A nanobody against a NifB/NifX family protein

The surface covered by the nanobody consisted of a strand edge, the short loop after it, and one face of a helix near the target's C terminus, with the start of the tail beyond. It offered exposed backbone, a hydrophobic patch, and both acidic and basic side chains. The target was a NifB/NifX family molybdenum-iron cluster-binding protein from Methanomassiliicoccales, possibly a single domain of it. All structures and binding outcomes here were computational predictions, and none was measured.

Target sequence: MKICVSSTGETLESEVDDEFGMCEYFIVIDPNTMEYKALLNEASHSPTGTGAMAAQFVANLGVDVVLTGFVGPHAKRILKEAGIKIVEGVEGSVRSAIERYVKIIKQTSNS

Starting nanobody: QVQLQESGGGLVQPGGSLRLSCAASGTTYPLIYMGWYRQAPGKERELVASIFGTTLTKYAESVEGRFTISRDNVKNTLYLQMNSLKPEDTAMYYCRDEDTGSWGQGTQVTVSS

The two are predicted to dock like this:
């Protein structure tokens, strides 16, 4: 499983970014090994189409889920069409977001 | 230190609806990982529903399709919408901050004709 987190910085101690498309970095991590990469979001410097460009970039990474604050409608469509789950309303450090996500997907028999 | 206060419980007939609220105070940090639990007399406290962020939810099988957990980020308030209530839903309902393990005081829900 690969998790993608919109991040304000390059480390797991960075904060989850409120805006998926405008985040500075995407943190891509395997929670089983805790190996991760910090990937620069080049779309954040684009004058237009930022959300859609960011979504296509992330879709090409082969991630299973995105943890973020908010995803605009165009980006959300692209991620959903790629079969990527979206968890919105996430705040706090990247590390804590990953740990909480892993905990809740194991907590009940729903889905 | 976080303090949690539930409200919205009461007496309702079978098939009725209630909406529970859980207000947080004593902290400025966001409570983005929360749960609703219930405890009937003589039974163990059980998880009813949990939420992470605003969109990732889990439900106990016994309430799925009837109950909806939600969270308002702006108000920092947790909700449980309970529809199609049954006598077996009668219990004390508690909210919990899943990060700290803090509990609210509870609100009684009684489903009886």
């Amino acid at each position: 499983m690969k998790i993608c987190v919109s991040s304000t910085g390059e480390t797991l101690e960075s904060e989850v970014d409120d805006e998926f498309g405008m985040c500075e970095y995407f943190i891509v991590i395997d929670p089983n090994t805790m190996e991760y990469k910090a990937l620069l979001n080049e779309a954040s410097h684009s004058p237009t189409g930022t959300g859609a460009m960011a979504a296509q970039f992330v879709a090409n990474l082969g991630v299973d889920v995105v943890l973020t604050g908010f995803v605009g409608p165009h980006a959300k469509r692209i991620l959903k069409e790629a079969g990527i789950k979206i968890v919105e309303g996430v705040e706090g450090s990247v590390r804590s977001a990953i740990e909480r996500y892993v905990k809740i997907i194991k907590q009940t028999s729903n889905s | 230190q976080v303090q949690l206060q539930e409200s919205g419980g009461g007496l309702v007939q079978p098939g009725g609806s209630l909406r529970l609220s859980c207000a947080a105070s004593g902290t400025t940090y966001p409570l983005i990982y929360m749960g609703w639990y219930r405890q009937a007399p003589g039974k163990e406290r059980e998880l009813v529903a949990s939420i992470f962020g605003t969109t990732l939810t889990k439900y106990a099988e016994s309430v799925e399709g009837r109950f909806t957990i939600s969270r308002d980020n702006v108000k920092n308030t947790l909700y449980l919408q309970m529809n199609s209530l049954k006598p077996e839903d009668t219990a004390m309902y508690y909210c919990r901050d899943e990060d700290t393990g803090s509990w609210g005081q509870g609100t009684q829900v009684t489903v009886s004709s």

Numbering ran sequentially along each chain, without an antibody numbering scheme. A script chose the swaps and made each mutant from the parent sequence, meaning the best design up to that point.

Mutant 1. For G53S, the predicted outcome was a loss of affinity. The binder's Gly53, in CDR2, had only grazed target Glu88, Gly89 and Val90, and with serine there the complex could not be modelled reliably. The position may have had little room for a side chain, or needed a backbone shape that glycine adopts most easily.

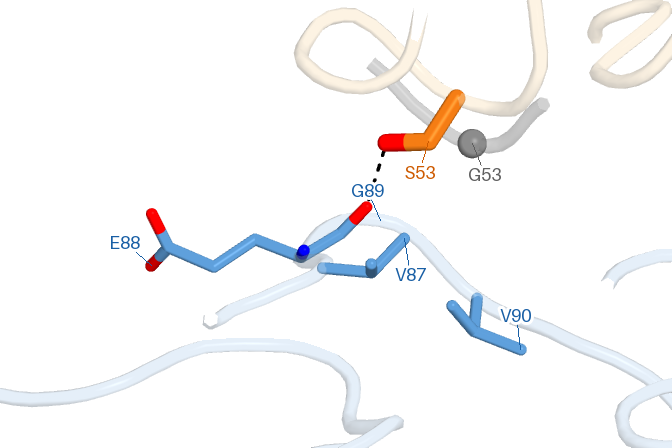
G53S beside target Val87, Glu88, Gly89 and Val90, with the old side chain gray, the new one orange and target residues blue, as in all close-ups. Here and below, any dashes link polar atoms that lie close in one sampled model; the text goes by what most predictions agree on, which may be fewer bonds.

Mutant 2. With Y33R+D99S, modelled binding got worse. The binder's Tyr33, in CDR1, had rested against target Arg100, Lys103 and Ile104 and hydrogen-bonded to Gln107, while its CDR3 residue Asp99 had formed a salt bridge with Arg100. No dependable pose emerged. Adding a positive charge and removing a negative one probably suited this basic helix poorly, though the two effects were not separated.

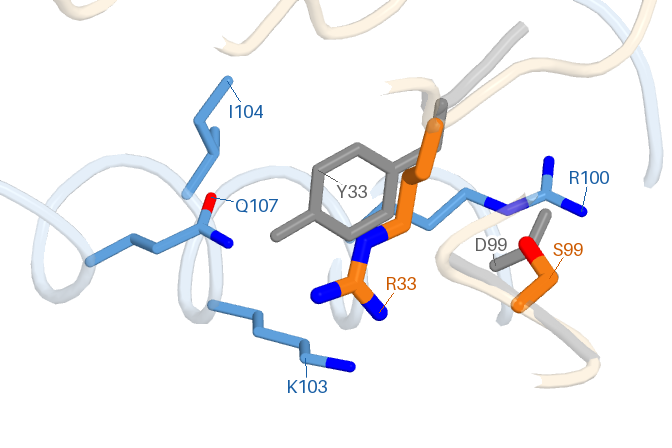
Y33R+D99S laid onto the parent's pose, with target Arg100, Lys103, Ile104 and Gln107.

Mutant 3. The G53Q mutant was predicted to bind worse than the parent. Glutamine replaced the glycine that skimmed the target's Glu88 to Val90, and the docking again became uncertain. Both a small and a longer polar side chain had now cost something here, suggesting that the difficulty lay in having a side chain at all.

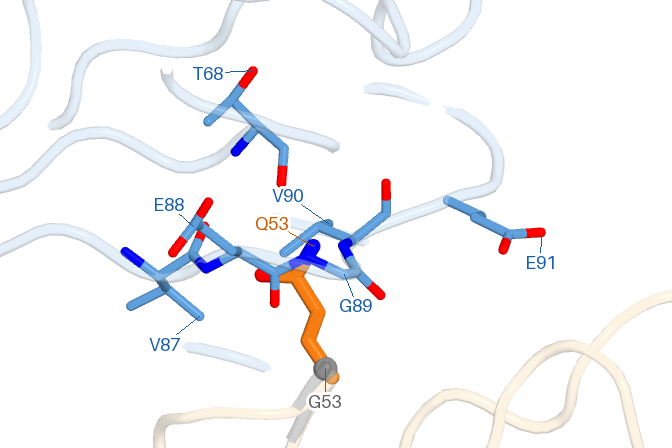
G53Q laid onto the parent's pose, near target Val87, Glu88, Gly89, Val90 and Glu91.

Mutant 4. Following T54L, the nanobody was predicted to bind far more strongly. In CDR2, Leu54 kept threonine's backbone-to-backbone hydrogen bond with target Glu88 and its packing on Gly89, while giving up a second bond to the Glu88 backbone. Elsewhere, the binder's Arg71 gained a salt bridge to Glu91 and its Tyr59 backbone bonded to Ser109, while Pro30 eased off Glu91 and Lys58 off Thr108. Leucine may have covered the flat glycine surface better and shifted how the binder sat. This mutant became the parent sequence.

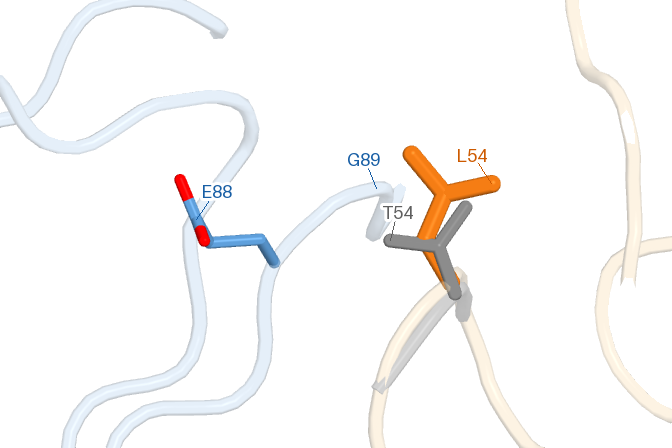
T54L against target Glu88 and Gly89.

Mutant 5. When I32V was assessed, it was computed to bind less strongly than the parent. Valine, one carbon smaller, touched the same target residues from CDR1 as isoleucine had, Glu91 and Arg100. However, the salt bridge from the binder's Arg71 to Glu91 disappeared, so the cost may have been indirect.

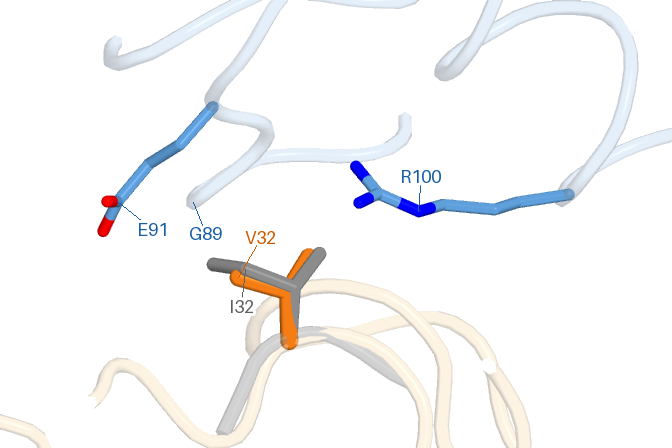
I32V near target Gly89, Glu91 and Arg100.

Mutant 6. The predicted affinity of L54I trailed that of the parent. Isoleucine preserved both the backbone bond with target Glu88 and the contact with Gly89, so the contacts did not explain the drop. Like the original threonine, it branches right next to the backbone, a shape that may have fitted less well than leucine's.

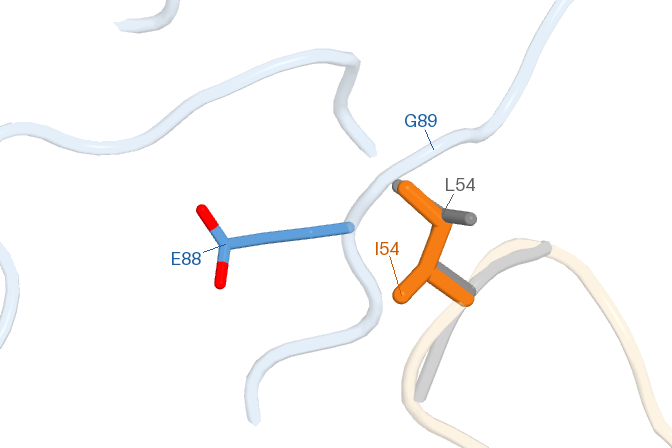
L54I against target Glu88 and Gly89.

Mutant 7. For P30N+F52L, the predicted outcome was a gain of affinity. In CDR1, Asn30 hydrogen-bonded to target Glu91, which proline had only brushed. In CDR2, Leu52 held on to target Arg100, Tyr101 and Ile104 but lacked phenylalanine's reach to Val87, Val90 and Ala97. The binder's Tyr33 gained a bond to the Ile104 backbone, its Arg71 and Tyr59 links were lost, and its Arg96 came near the like-charged Lys103. The new polar contacts may have outweighed these costs. Both swaps were carried forward, with the credit undivided.

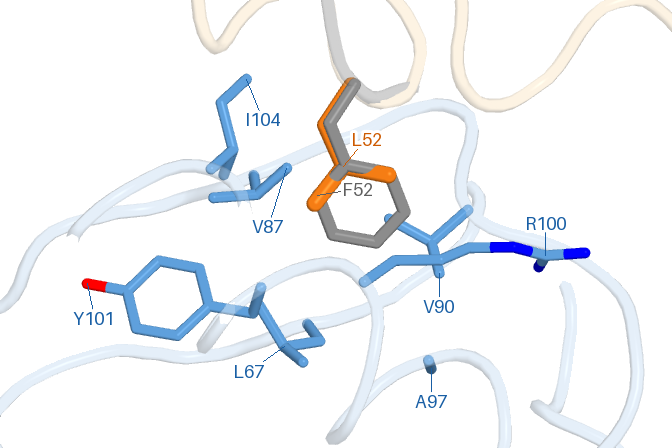
The F52L swap among target Val87, Val90, Ala97, Arg100, Tyr101 and Ile104.

Mutant 8. With Y29K+I32V, modelled binding got better. The binder's position 29, in CDR1, made no lasting target contact as either tyrosine or lysine, and Val32 lay against target Glu91 and Arg100 just as isoleucine had. The contacts left the gain unexplained. I32V had been unfavorable alone, but this parent no longer had the Arg71 salt bridge to lose, so either the changed background or Lys29 could have made the difference. The pair entered the parent sequence.

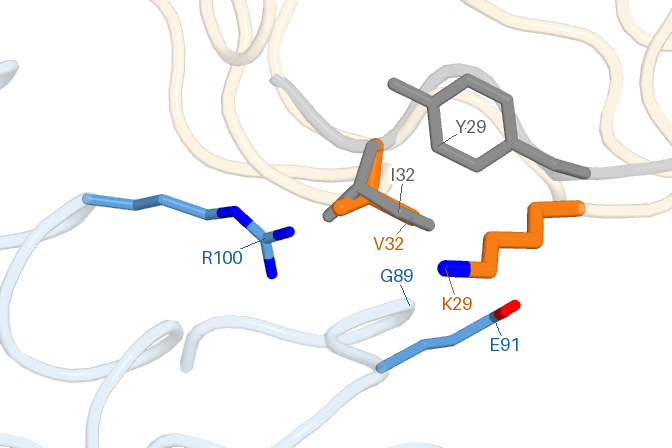
Y29K+I32V, with target Gly89, Glu91 and Arg100.

Mutant 9. The N30P mutant was predicted to bind worse. The restored proline still touched target Glu91 but could not donate the hydrogen bond that asparagine had, and a new contact between the binder's Lys58 and target Ile105 did not compensate. This single reversion supported a contribution from Asn30 itself, probably through that bond.

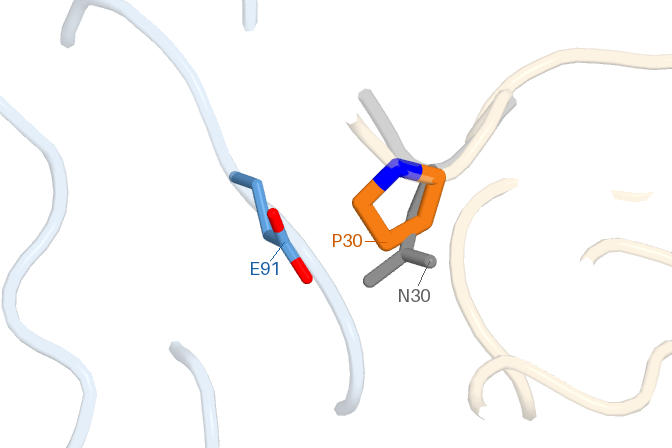
N30P beside target Glu91.

Mutant 10. Following N30R+L52N, the nanobody was predicted to bind far more weakly. The parent's Asn30 had bonded to target Glu91, and its Leu52 had nestled against Arg100, Tyr101 and Ile104. The mutant had no trustworthy placement. Arginine could in principle pair with glutamate, so a polar amide on the hydrophobic patch seemed the likelier problem, but neither swap was tested alone.

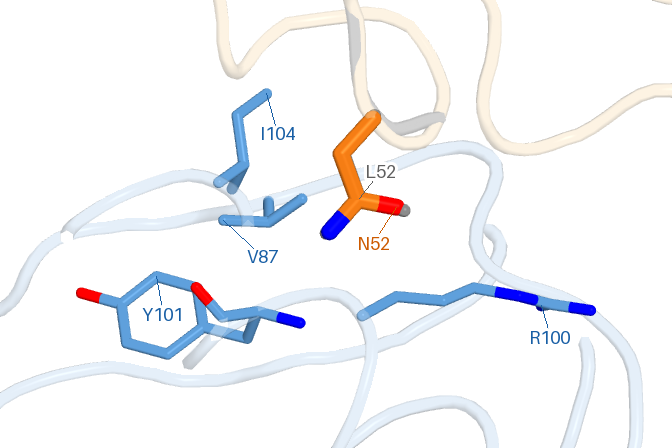
The L52N swap facing target Val87, Arg100, Tyr101 and Ile104.

Mutant 11. When V32P+D99Y was assessed, it was computed to bind much less strongly than the parent, and its position on the target was unresolved. Both binder residues had met target Arg100, Val32 through packing and Asp99 through a salt bridge. Proline may have distorted CDR1, and tyrosine removed the countercharge; either could have been responsible.

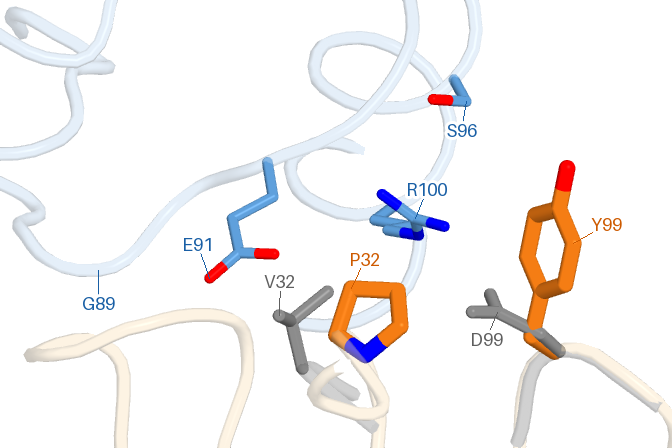
V32P+D99Y laid onto the parent's pose, with target Gly89, Glu91, Ser96 and Arg100.

Mutant 12. The predicted affinity of L56W+E98Q fell far below that of the parent. Leu56, in CDR2, had spanned target Val87, Tyr101 and Ile104, joining strand to helix, whereas Glu98, in CDR3, had only a marginal contact with Lys103. No convincing complex resulted. Tryptophan may have been too bulky for that space, although losing a negative charge near the basic helix could also have mattered.

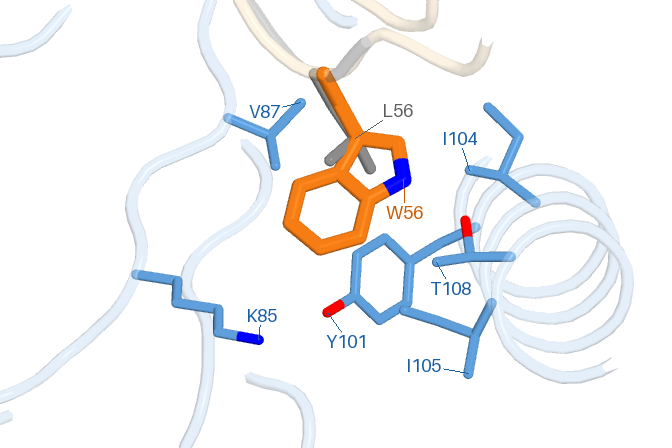
The L56W swap near target Val87, Tyr101, Ile104 and Ile105.

Mutant 13. For T55N, the predicted outcome was little change in affinity. Asparagine kept this CDR2 position's hydrogen bond to the target's Glu88 backbone and added one to the Ile86 backbone, while the binder's Glu64 came to touch Asn110. Since polar groups give up water to form such bonds, the addition may have brought little net benefit. The parent kept Thr55.

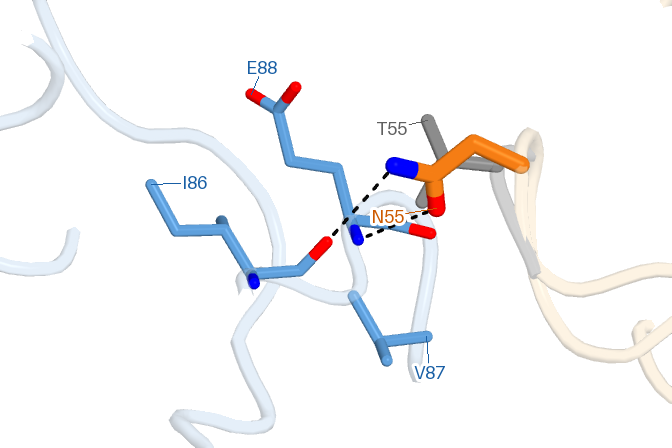
T55N along target Ile86, Val87 and Glu88.

Mutant 14. With Y33S+L52K, modelled binding got much worse, and no pose could be assigned with confidence. The binder's Tyr33 and Leu52 had both covered target Arg100 and Ile104, with tyrosine also reaching Lys103 and leucine Tyr101. Serine removed a broad ring, and lysine brought a positive charge to a partly greasy, already basic surface. Either could plausibly have undone the helix contact.

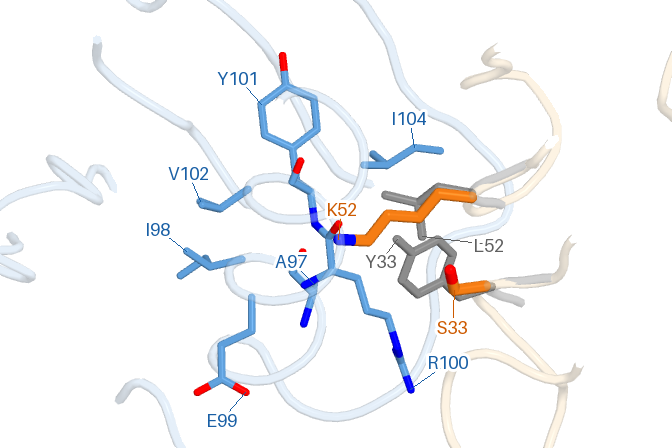
Y33S+L52K laid onto the parent's pose, by target Ala97, Arg100, Tyr101 and Ile104.

Mutant 15. The G53L+L54R mutant was predicted to bind far worse. It put a bulky side chain where glycine had skirted the target's Glu88 to Val90, and a long charged one where leucine had covered Gly89. The model found no reliable arrangement. This agreed with the earlier swaps at position 53, so little could be concluded about Arg54 itself.

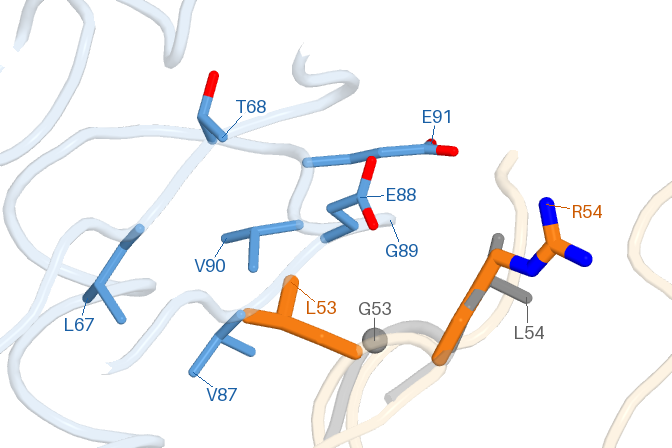
G53L+L54R laid onto the parent's pose, near target Val87, Glu88, Gly89, Val90 and Glu91.

Mutant 16. Following T55L, the nanobody was predicted to bind far more weakly, with no well-defined docking. Threonine had hydrogen-bonded to the target's Glu88 backbone, which a leucine side chain cannot do. Given that asparagine had been tolerated, this position appeared to need a small polar partner for the strand edge.

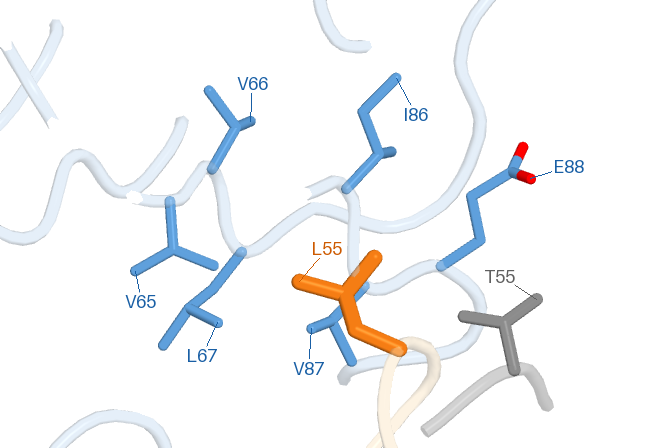
T55L laid onto the parent's pose, beside target Ile86, Val87 and Glu88.

Mutant 17. When L54V+E98D was assessed, it was computed to bind much less strongly than the parent. Val54 retained the backbone bond with target Glu88 but no longer covered Gly89. The shorter Asp98 lost glutamate's faint contact with Lys103, and the binder's Val32 came away from Arg100. Valine's short, branched shape may have been part of the cause, though the two swaps were not separated.

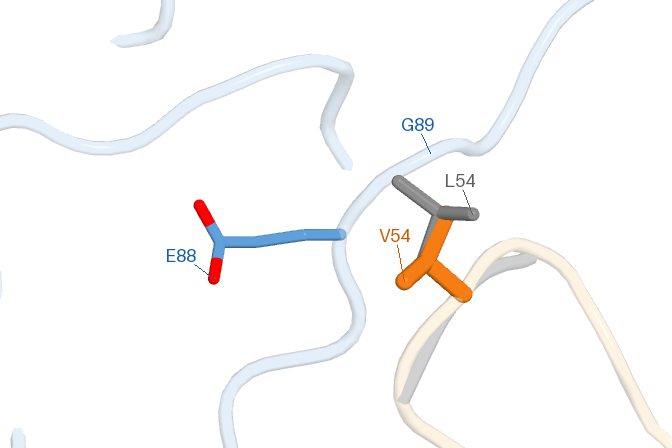
The L54V swap by target Glu88 and Gly89.

Mutant 18. The predicted affinity of L54N+K58M lagged far behind that of the parent. Asn54 also kept the backbone bond with target Glu88 while losing Gly89. In CDR2, Met58 extended lysine's contact with target Ile104 to Gln107 and Thr108. The uncovered Gly89 was a plausible cause, but any separate benefit or cost of methionine remained unknown.

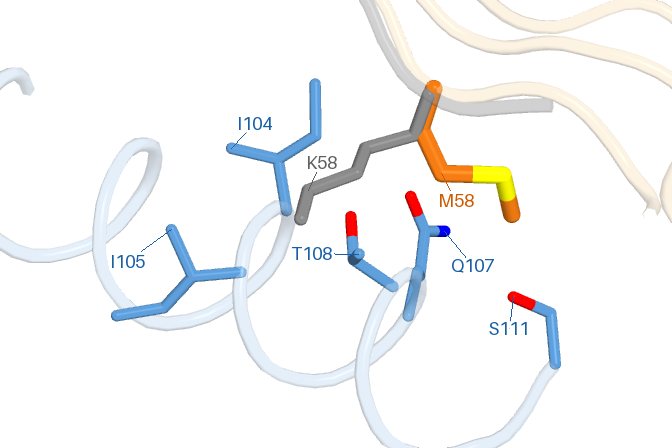
The K58M swap near target Ile104, Gln107 and Thr108.

The best design overall was mutant 8, which carried Y29K+P30N+I32V+F52L+T54L. It was predicted to bind far better than the starting nanobody, and its interface was modelled with confidence.

Final nanobody: QVQLQESGGGLVQPGGSLRLSCAASGTTKNLVYMGWYRQAPGKERELVASILGLTLTKYAESVEGRFTISRDNVKNTLYLQMNSLKPEDTAMYYCRDEDTGSWGQGTQVTVSS

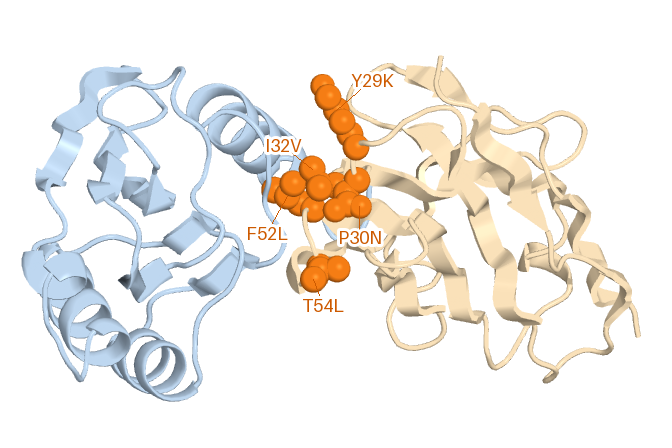
The whole final complex, with the target pale blue, the binder pale orange and the side chains that differ from the start as orange spheres.

Along the target's strand edge and loop, the predictions favored glycine at binder position 53, leucine at 54 to cover Gly89 while its backbone bonded to Glu88, and threonine or asparagine at 55 to meet the exposed backbone. They also favored Asn30 over proline as a partner for target Glu91.

On the helix, the favored design placed the binder's Leu52 and Leu56 on the hydrophobic patch around target Tyr101 and Ile104, laid Tyr33 across Arg100, Lys103 and Ile104, and paired Asp99 with Arg100. Binder Val32 rested against Glu91 and Arg100, and Ser50 bonded to Gln107. The case for keeping positions 33, 52, 56 and 99 was less direct, because they were only ever changed in pairs.

The predictions argued against any side chain tried at 53, shorter or beta-branched residues at 54, and leucine at 55. More tentatively, they disfavored polar or charged residues at 52, tryptophan at 56, proline at 32, and removing the ring at 33 or the acid at 99.